Substitutions in a nanobody against NatE

The target is the N-terminal methionine N(alpha)-acetyltransferase NatE from Platyhelminthes.

Target sequence: MYKKIELGQLTPHNIKQFRLINQTVFPVTYTEKFYSDVLKNSKMCRLAYFNDIVVGAVSYRIENVVVKNVDLSADDNYGQTSQTVKKCYIMTLGCLAPYRGYGVGTLMLKHVIKSCLKHGGIKSIYLHVHVGNEGAVAFYKRLVLKSLER

Starting nanobody, numbered sequentially along the chain: EVQLVESGGGLVEAGGSLRLSCVASGLTFKLAYMAWFRQVPGQEREFVSHISKSGTTTYYADSVKGRFTISRDNAKNAMYLQMNELKPDDTAVYYCAAYVQVPNEGVGDIYIFFWGQGTQVTVSS

Predicted complex (target, then binder):
Amino acid sequence: MYKKIELGQLTPHNIKQFRLINQTVFPVTYTEKFYSDVLKNSKMCRLAYFNDIVVGAVSYRIENVVVKNVDLSADDNYGQTSQTVKKCYIMTLGCLAPYRGYGVGTLMLKHVIKSCLKHGGIKSIYLHVHVGNEGAVAFYKRLVLKSLER
Amino acid sequence: EVQLVESGGGLVEAGGSLRLSCVASGLTFKLAYMAWFRQVPGQEREFVSHISKSGTTTYYADSVKGRFTISRDNAKNAMYLQMNELKPDDTAVYYCAAYVQVPNEGVGDIYIFFWGQGTQVTVSS
């Protein structure tokens, strides 16, 4: 039987599944305000389903950012100019350990990229990985290595 | 796997010096921008210093300018922070960060920030 991976929208009906994913995957405890805000902006959240079971989730936001701490994308002239740009910050992107390696993370990341294209005016996407999070490191290291193989 | 291993933290009296090191593996180090951040419990993470891929361009937070010097040695996959004239306000966990740029088709680049576990610096008065 072929396995199917799909993304679905966050709703008040399924918010508990989003909480469970975050609590299982990340060492950080997110506040009630975080979950309320994500639900209010549910277009910027997706649940990932593997054969109708929620196994992953992504949440992101669009920020207006002054070129300082978070715009390390500048060339060697970083920090010498001050300007405001739009960026996409991926707040959470995670998949349950048993379901990693099936393309769930890639599907979620592709969704964020497509959403940013539709939004327009986004100059970059950024995210954070702690080296102790082995699953996230493995996922993003493969992404980096793949980009070098052109 | 990616590793960023900070070392050189510890307890020092005000006015003293420490040298932090961050040794990276599992990344193509010369393709990564490197930075130091610090965090006091209950506060937001604070930028300290940044160094370009080649090591030729550096940037410092105003609170540390003239006292801290960032450097890197790409042959050793290492970044350093020389901290002089330490003040009690410099007490924090110092994190090594490396970020890499991944091209994509039309949004601009994806910037992936990898963070180490941190090293504690405590400055007593």
């Amino acid at each position: 039987m072929y396995k199917k991976i799909e993304l679905g929208q966050l709703t008040p009906h399924n918010i508990k599944q989003f909480r469970l994913i975050n609590q299982t995957v990340f060492p950080v405890t997110y506040t009630e305000k975080f979950y309320s805000d994500v639900l209010k902006n549910s277009k910027m959240c997706r649940l990932a389903y593997f054969n109708d079971i929620v196994v992953g989730a992504v949440s992101y936001r669009i920020e207006n950012v002054v070129v300082k701490n978070v715009d390390l994308s500048a060339d060697d002239n970083y920090g010498q100019t001050s300007q405001t740009v739009k960026k996409c910050y991926i707040m959470t992107l995670g998949c349950l350990a048993p379901y990693r390696g099936y393309g769930v993370g890639t599907l979620m990341l592709k969704h964020v990229i497509k959403s940013c294209l539709k939004h327009g005016g986004i100059k970059s996407i950024y995210l954070h990985v702690h080296v102790g999070n082995e699953g996230a490191v493995a996922f993003y290291k493969r992404l980096v290595l793949k980009s070098l193989e052109r | 796997e990616v590793q960023l291993v900070e070392s050189g933290g510890g307890l020092v009296e005000a006015g003293g010096s420490l040298r932090l090191s961050c040794v990276a593996s599992g990344l193509t180090f010369k393709l990564a921008y490197m930075a130091w951040f610090r965090q006091v419990p209950g506060q937001e993470r604070e930028f300290v210093s940044h160094i370009s891929k080649s090591g030729t361009t550096t940037y410092y937070a105003d609170s540390v300018k003239g006292r801290f010097t960032i450097s890197r040695d790409n042959a050793k996959n290492a970044m350093y922070l020389q901290m002089n004239e330490l003040k009690p306000d410099d007490t924090a966990v110092y994190y090594c960060a490396a970020y890499v740029q991944v091209p994509n088709e039309g949004v601009g680049d994806i910037y992936i920030f990898f963070w180490g576990q941190g090293t504690q610096v405590t400055v007593s008065s």

All structures and binding effects here are computed, and only experiments could confirm them.

Engineered into the starting design, G106→L is predicted to loosen binding. Binder G106, in CDR3, only grazes target L117, and with leucine there the complex has no reliable modelled pose. Glycine allows backbone shapes that other residues resist, so the loop may depend on that freedom. The starting design remains the running best.

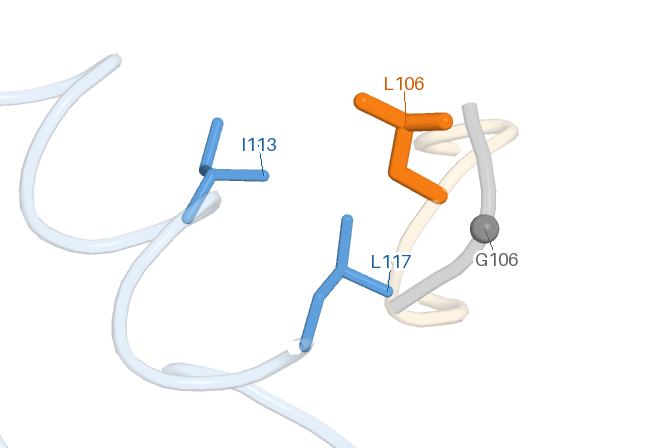
G106→L near target I113 and L117, with the old side chain gray, the new one orange and target residues blue. In every panel, a dashed line is a polar contact in that particular model; the text follows the consensus of the predictions, so the two can differ.

Applied to this binder, K53→R/F114→T is predicted to be very detrimental. Binder K53, in CDR2, has no lasting contact with the target, whereas F114, in CDR3, rests against target V129. The candidate cannot be placed with confidence and is dropped. Trading a large aromatic ring for a small polar group is the likelier cause, though the substitutions are not separated.

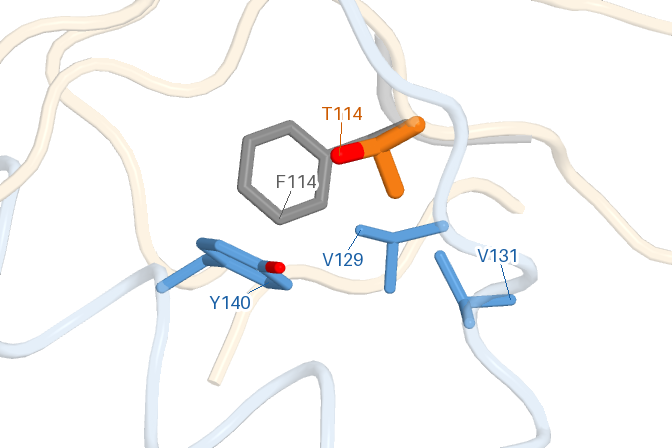
F114→T laid onto the earlier design's pose, with target V129, V131 and Y140.

I112→R/F114→L is a large predicted loss for binding. Binder I112 lies against target L127 and Y140, a hydrophobic setting that should suit a charged arginine poorly, and leucine removes the ring that meets target V129. No dependable pose emerges, and either change could be responsible. Neither is kept.

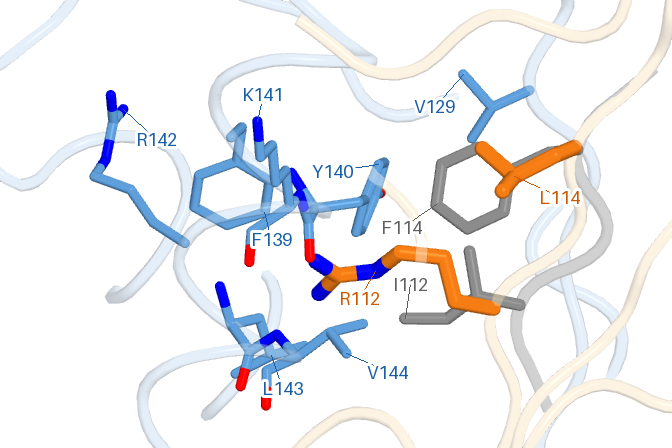
I112→R/F114→L laid onto the earlier design's pose, with target V129, Y140, L143 and V144.

For F113→D, the prediction is strongly unfavorable. Binder F113 touches target L72 and H128 while its backbone hydrogen-bonds to target L127 and V129, pairing CDR3 with a target strand. With aspartate the pose becomes uncertain. A short, charged side chain probably cannot cover this surface, and aspartate is also a poor strand former. The running best is unchanged.

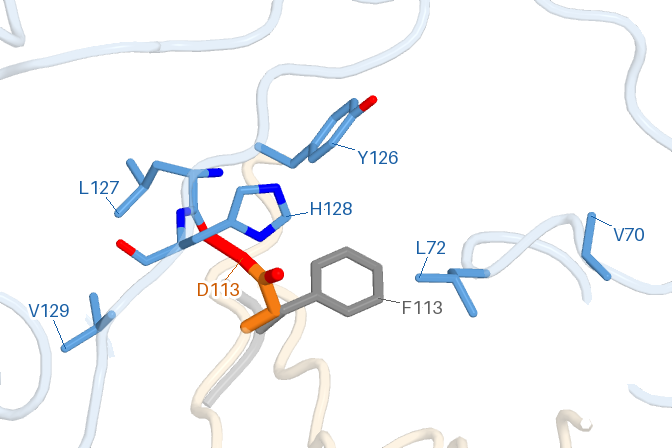
F113→D with target L72, Y126, L127, H128 and V129.

Introduced into the running best, F113→Y tightens predicted binding. Tyrosine keeps the backbone bonds to target L127 and V129 and the packing on H128, although the L72 contact drops away. Elsewhere, binder N104 now meets target I113, and binder Y111 hydrogen-bonds to target S73. The added hydroxyl has no evident partner, so the benefit may come from a small resettling of the loop around a preserved ring. This candidate becomes the running best.

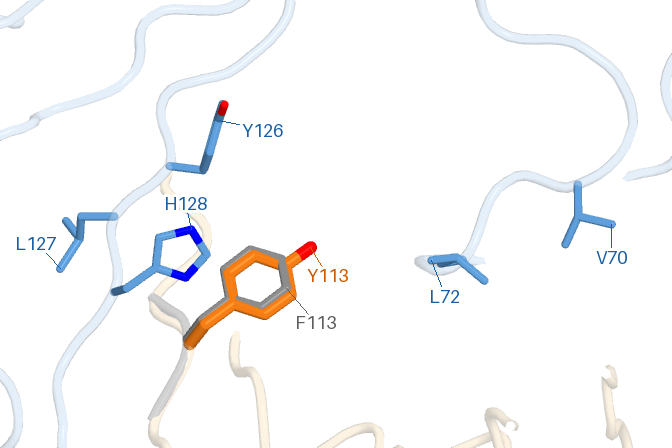
F113→Y with target V70, L72, Y126, L127 and H128.

In this binder, P103→R/N104→V is expected to be detrimental. In CDR3, P103 brushes target S147 and arginine finds no stable partner, while valine simply keeps the contact N104 has with target I113. Binder V102 gains target S147 and binder Y113 gains target Y126, but binder V107 loses target I122 and the bond from binder Y111 to target S73 disappears. Removing proline may reshape the loop, though its share is unknown. The pair is discarded.

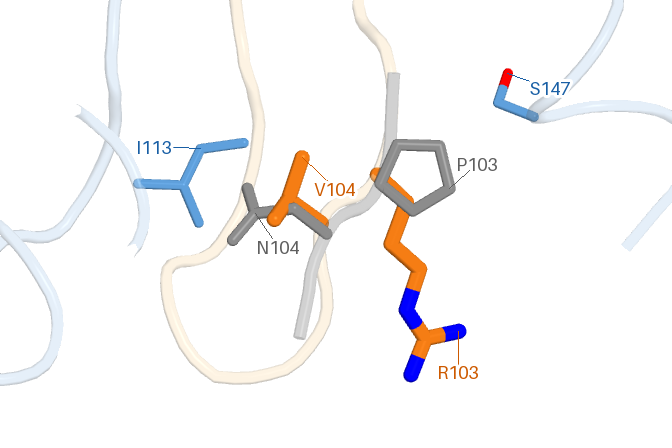
P103→R/N104→V with target I113 and S147.

G106→R/Y113→F is a large computed loss. The binder gives up its glycine beside target L117 and its tyrosine against target H128, and no trustworthy pose remains. Because phenylalanine restores the original residue, this candidate is just the starting design with G106→R. That design does have a pose, which points to the arginine as the main problem. The running best keeps G106 and Y113.

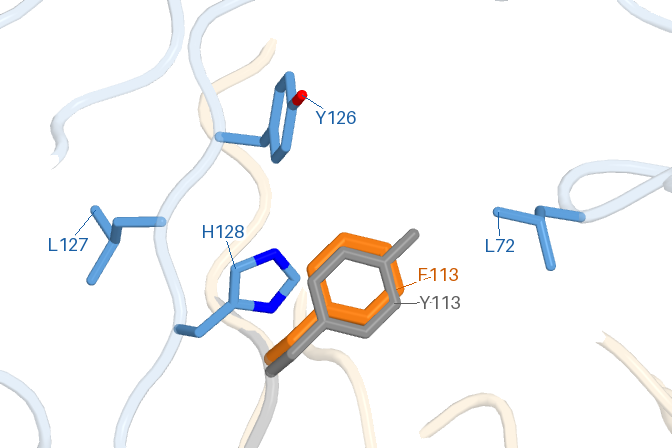
Y113→F with target L72, Y126, L127 and H128.

For Y59→F, the prediction is essentially no effect. Binder Y59, in CDR2, leans on target V70, whereas phenylalanine holds no consistent contact. The bond from binder Y111 to target S73 also goes, suggesting that neither interaction contributes much. Tyrosine stays.

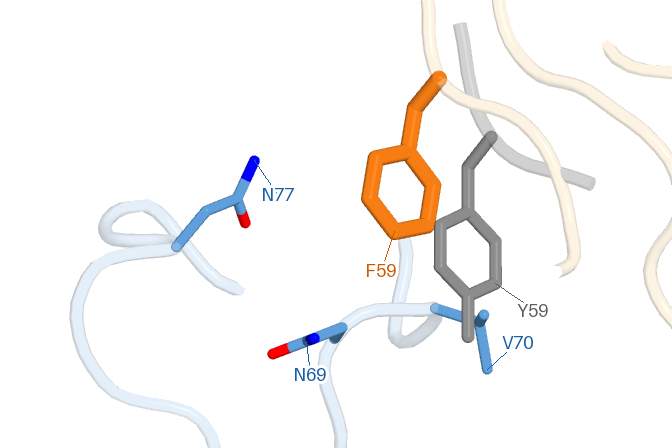
Y59→F with target N69, V70 and N77.

Engineered into the running best, Y111→E strengthens modelled binding. Binder Y111, in CDR3, touches target S73, S124 and Y126, with backbone bonds to I125 and L127. Glutamate gives up S73, keeps the rest, and adds a salt bridge to target K87 and a hydrogen bond to S124. Binder Y113 also gains target Y126, while binder I110 loses target I125. Placing a negative charge beside a lysine plausibly explains the gain, and the candidate becomes the running best.

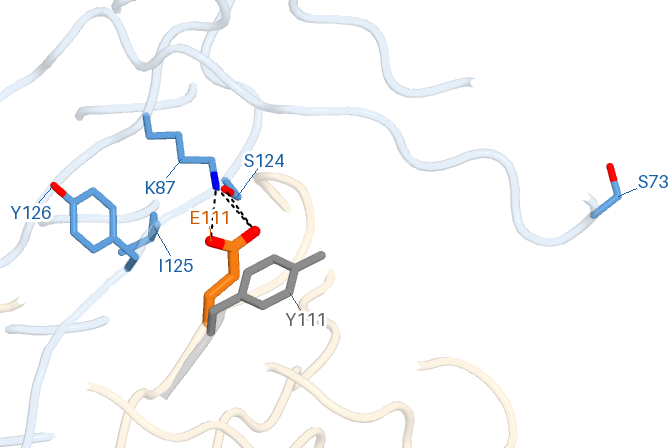
Y111→E with target S73, K87, S124, I125 and Y126.

Applied to this binder, T58→L is predicted to be neutral. Neither threonine nor leucine at this CDR2 position engages the target consistently, so the extra hydrophobic surface apparently has nothing to bury against. It is not carried forward.

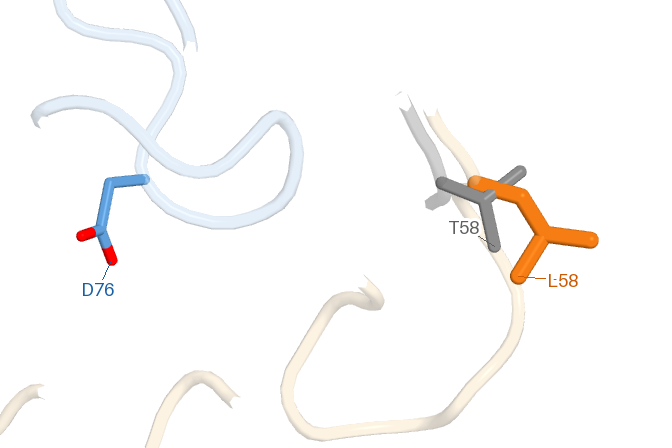
T58→L with target D76.

Y59→F, now on the design carrying E111, is again binding-neutral in the model. The ring shifts from target V70 to N69, and binder Y33 picks up target L72. These contacts seem to rearrange at little cost or benefit, and the running best stands.

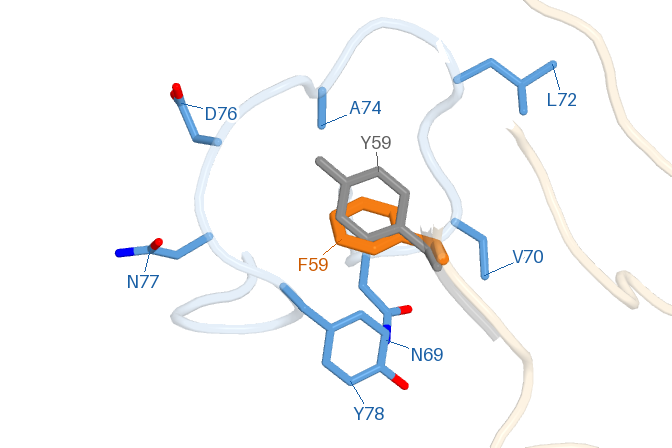
Y59→F with target N69, V70, L72 and Y78.

For P103→A/I110→F, the prediction is unfavorable. Alanine skims target S147 much as proline does. Binder I110, in CDR3, touches target L109, and phenylalanine extends this to target I113 and I125. The wider contact does not explain the decline; crowding by the ring or a looser loop without proline might. Neither substitution is kept.

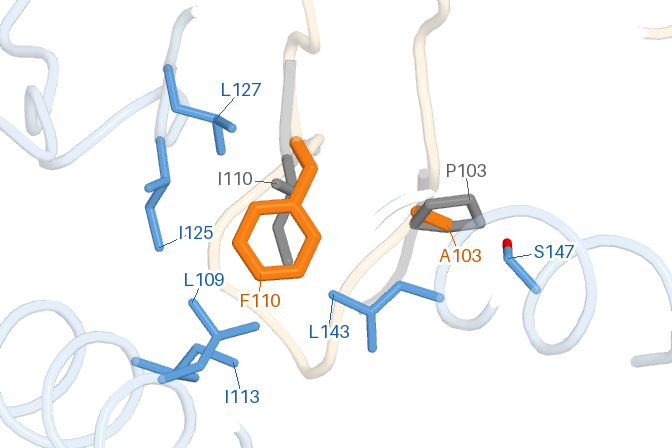
P103→A/I110→F with target L109, I113, I125 and S147.

Built into the running best, F114→I greatly loosens predicted binding. Binder F114 sits firmly against target V129, but isoleucine only just reaches V129 and V131. This single substitution suggests that hydrophobicity is insufficient without the ring's length and flat face, which also fits the earlier candidates carrying threonine or leucine here. F114 stays.

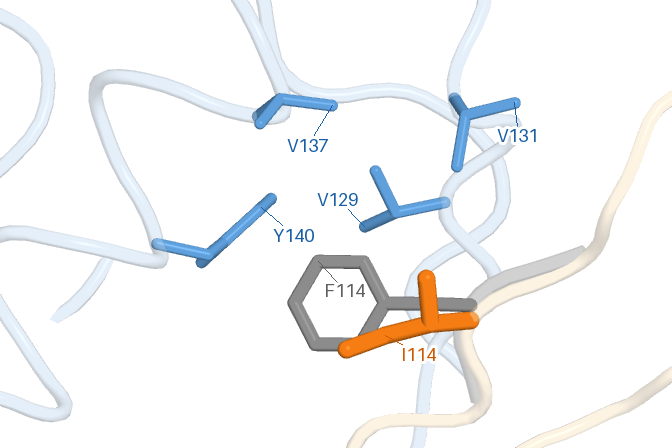
F114→I with target V129, V131, V137 and Y140.

In this binder, G106→Y/I110→L is expected to be detrimental. Tyrosine turns glycine's glancing contact with target L117 into packing on target I113 and L117, while leucine trades target L109 for I125 and L127. The contacts alone do not account for the loss. It fits a need for glycine at binder position 106, although the leucine may contribute. The pair is dropped.

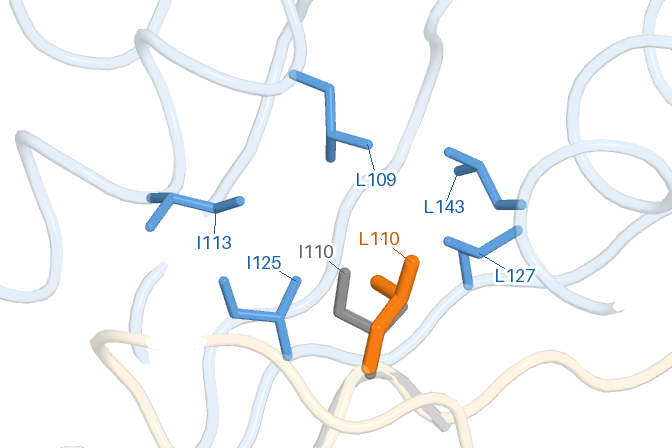
I110→L with target L109, I113, I125 and L127.

G108→L/D109→F is a predicted loss for binding. In CDR3, G108 hardly reaches target K123, whereas leucine spreads across target I113, L117, I122, S124 and I125. Phenylalanine keeps the backbone bond from binder D109 to target I125. Binder I110 gains target L143, but binder V107 loses target C116 and L117, binder V2 loses target K141, and binder E1 approaches the like-charged target E134. The leucine may be displacing V107 from a site it already fills well. The running best is unchanged.

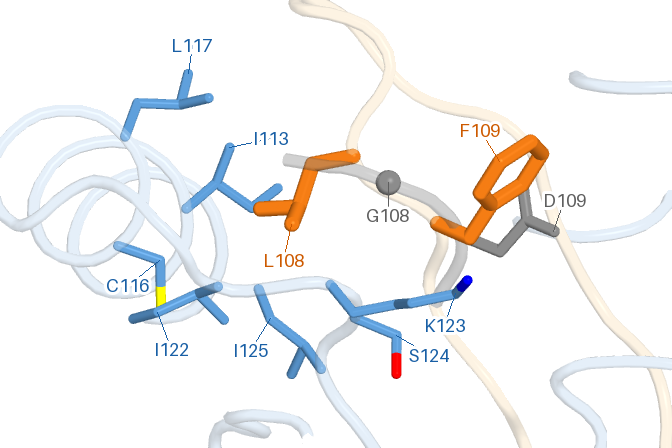
G108→L/D109→F with target I113, C116, L117, I122, S124 and I125.

For Y33→T/D109→P, the prediction is strongly favorable. Binder Y33, in CDR1, has no persistent contact, and threonine lightly touches target L72. Proline keeps the backbone bond to target I125 and adds packing on S124. Binder A35 now meets target L72, framework F47 meets target V70, and binder H50 hydrogen-bonds to the V70 backbone. The smaller threonine may let this target loop settle closer, while proline may stiffen CDR3 where strand pairing begins. Their contributions cannot be separated, and both enter the running best.

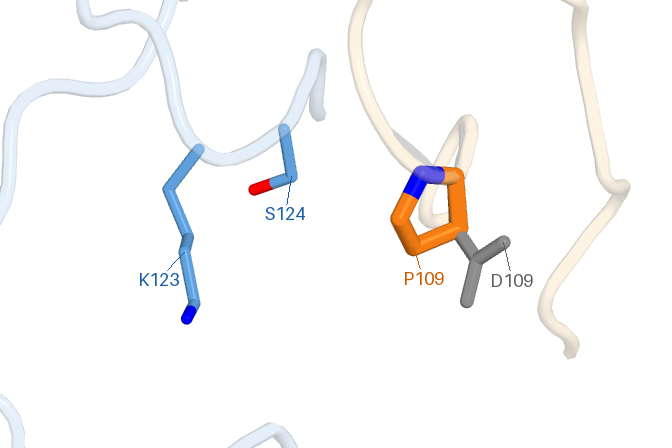
D109→P with target K123 and S124.

Engineered into the running best, Y59→H preserves predicted binding. Binder Y59 now only brushes target N69 and Y78, and histidine rests against Y78. Binder T33 gains a hydrogen bond to target D75 and binder T57 meets Y78, but binder H50 loses its bond to target V70. The exchanges appear to cancel, and histidine is not adopted.

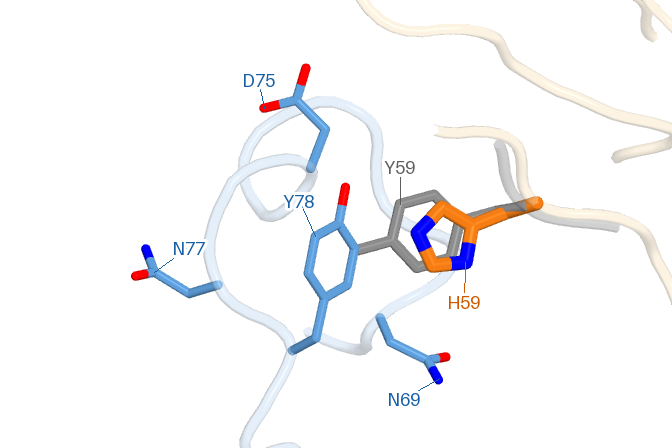
Y59→H with target N69, D75, N77 and Y78.

The best design overall carries Y33→T/D109→P/Y111→E/F113→Y. It has a confidently modelled interface and is predicted to bind far better than the starting design.

Final sequence: EVQLVESGGGLVEAGGSLRLSCVASGLTFKLATMAWFRQVPGQEREFVSHISKSGTTTYYADSVKGRFTISRDNAKNAMYLQMNELKPDDTAVYYCAAYVQVPNEGVGPIEIYFWGQGTQVTVSS

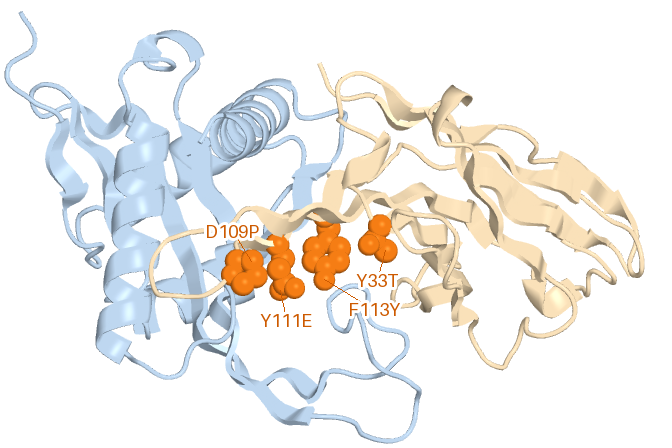
The final complex, with the target pale blue, the binder pale orange and the side chains that differ from the start as orange spheres.

The predictions favor a binder that pairs its backbone with the target strand from I125 to V129 and on to V131, using binder positions 109, 111, 113 and 115. Along that stretch they favor glutamate at 111 facing target K87 and S124, a hydrophobic residue at 112 against target L127 and Y140, an aromatic ring at 113, best as tyrosine, over target H128, and phenylalanine at 114 against target V129 and Y140. Binder V100, V102 and V107 cover hydrophobic residues on the target helices, and W115 lies on target H128 and H130, though none of these is varied. Proline at binder 109 and threonine at 33 are favored as a pair, with target V70 and L72 nestled against binder A35, F47 and H50.

The predictions argue against aspartate at binder 113, smaller side chains at 114 and bulky replacements for G106. Changes to binder P103, G108, I110 and I112 also fare poorly, though only in combinations, and the changes tried at 58 and 59 make little difference. Extra hydrophobic contact in CDR3 is not rewarded in itself, so the models favor keeping the loop's glycines and proline and matching each side chain to the patch it faces.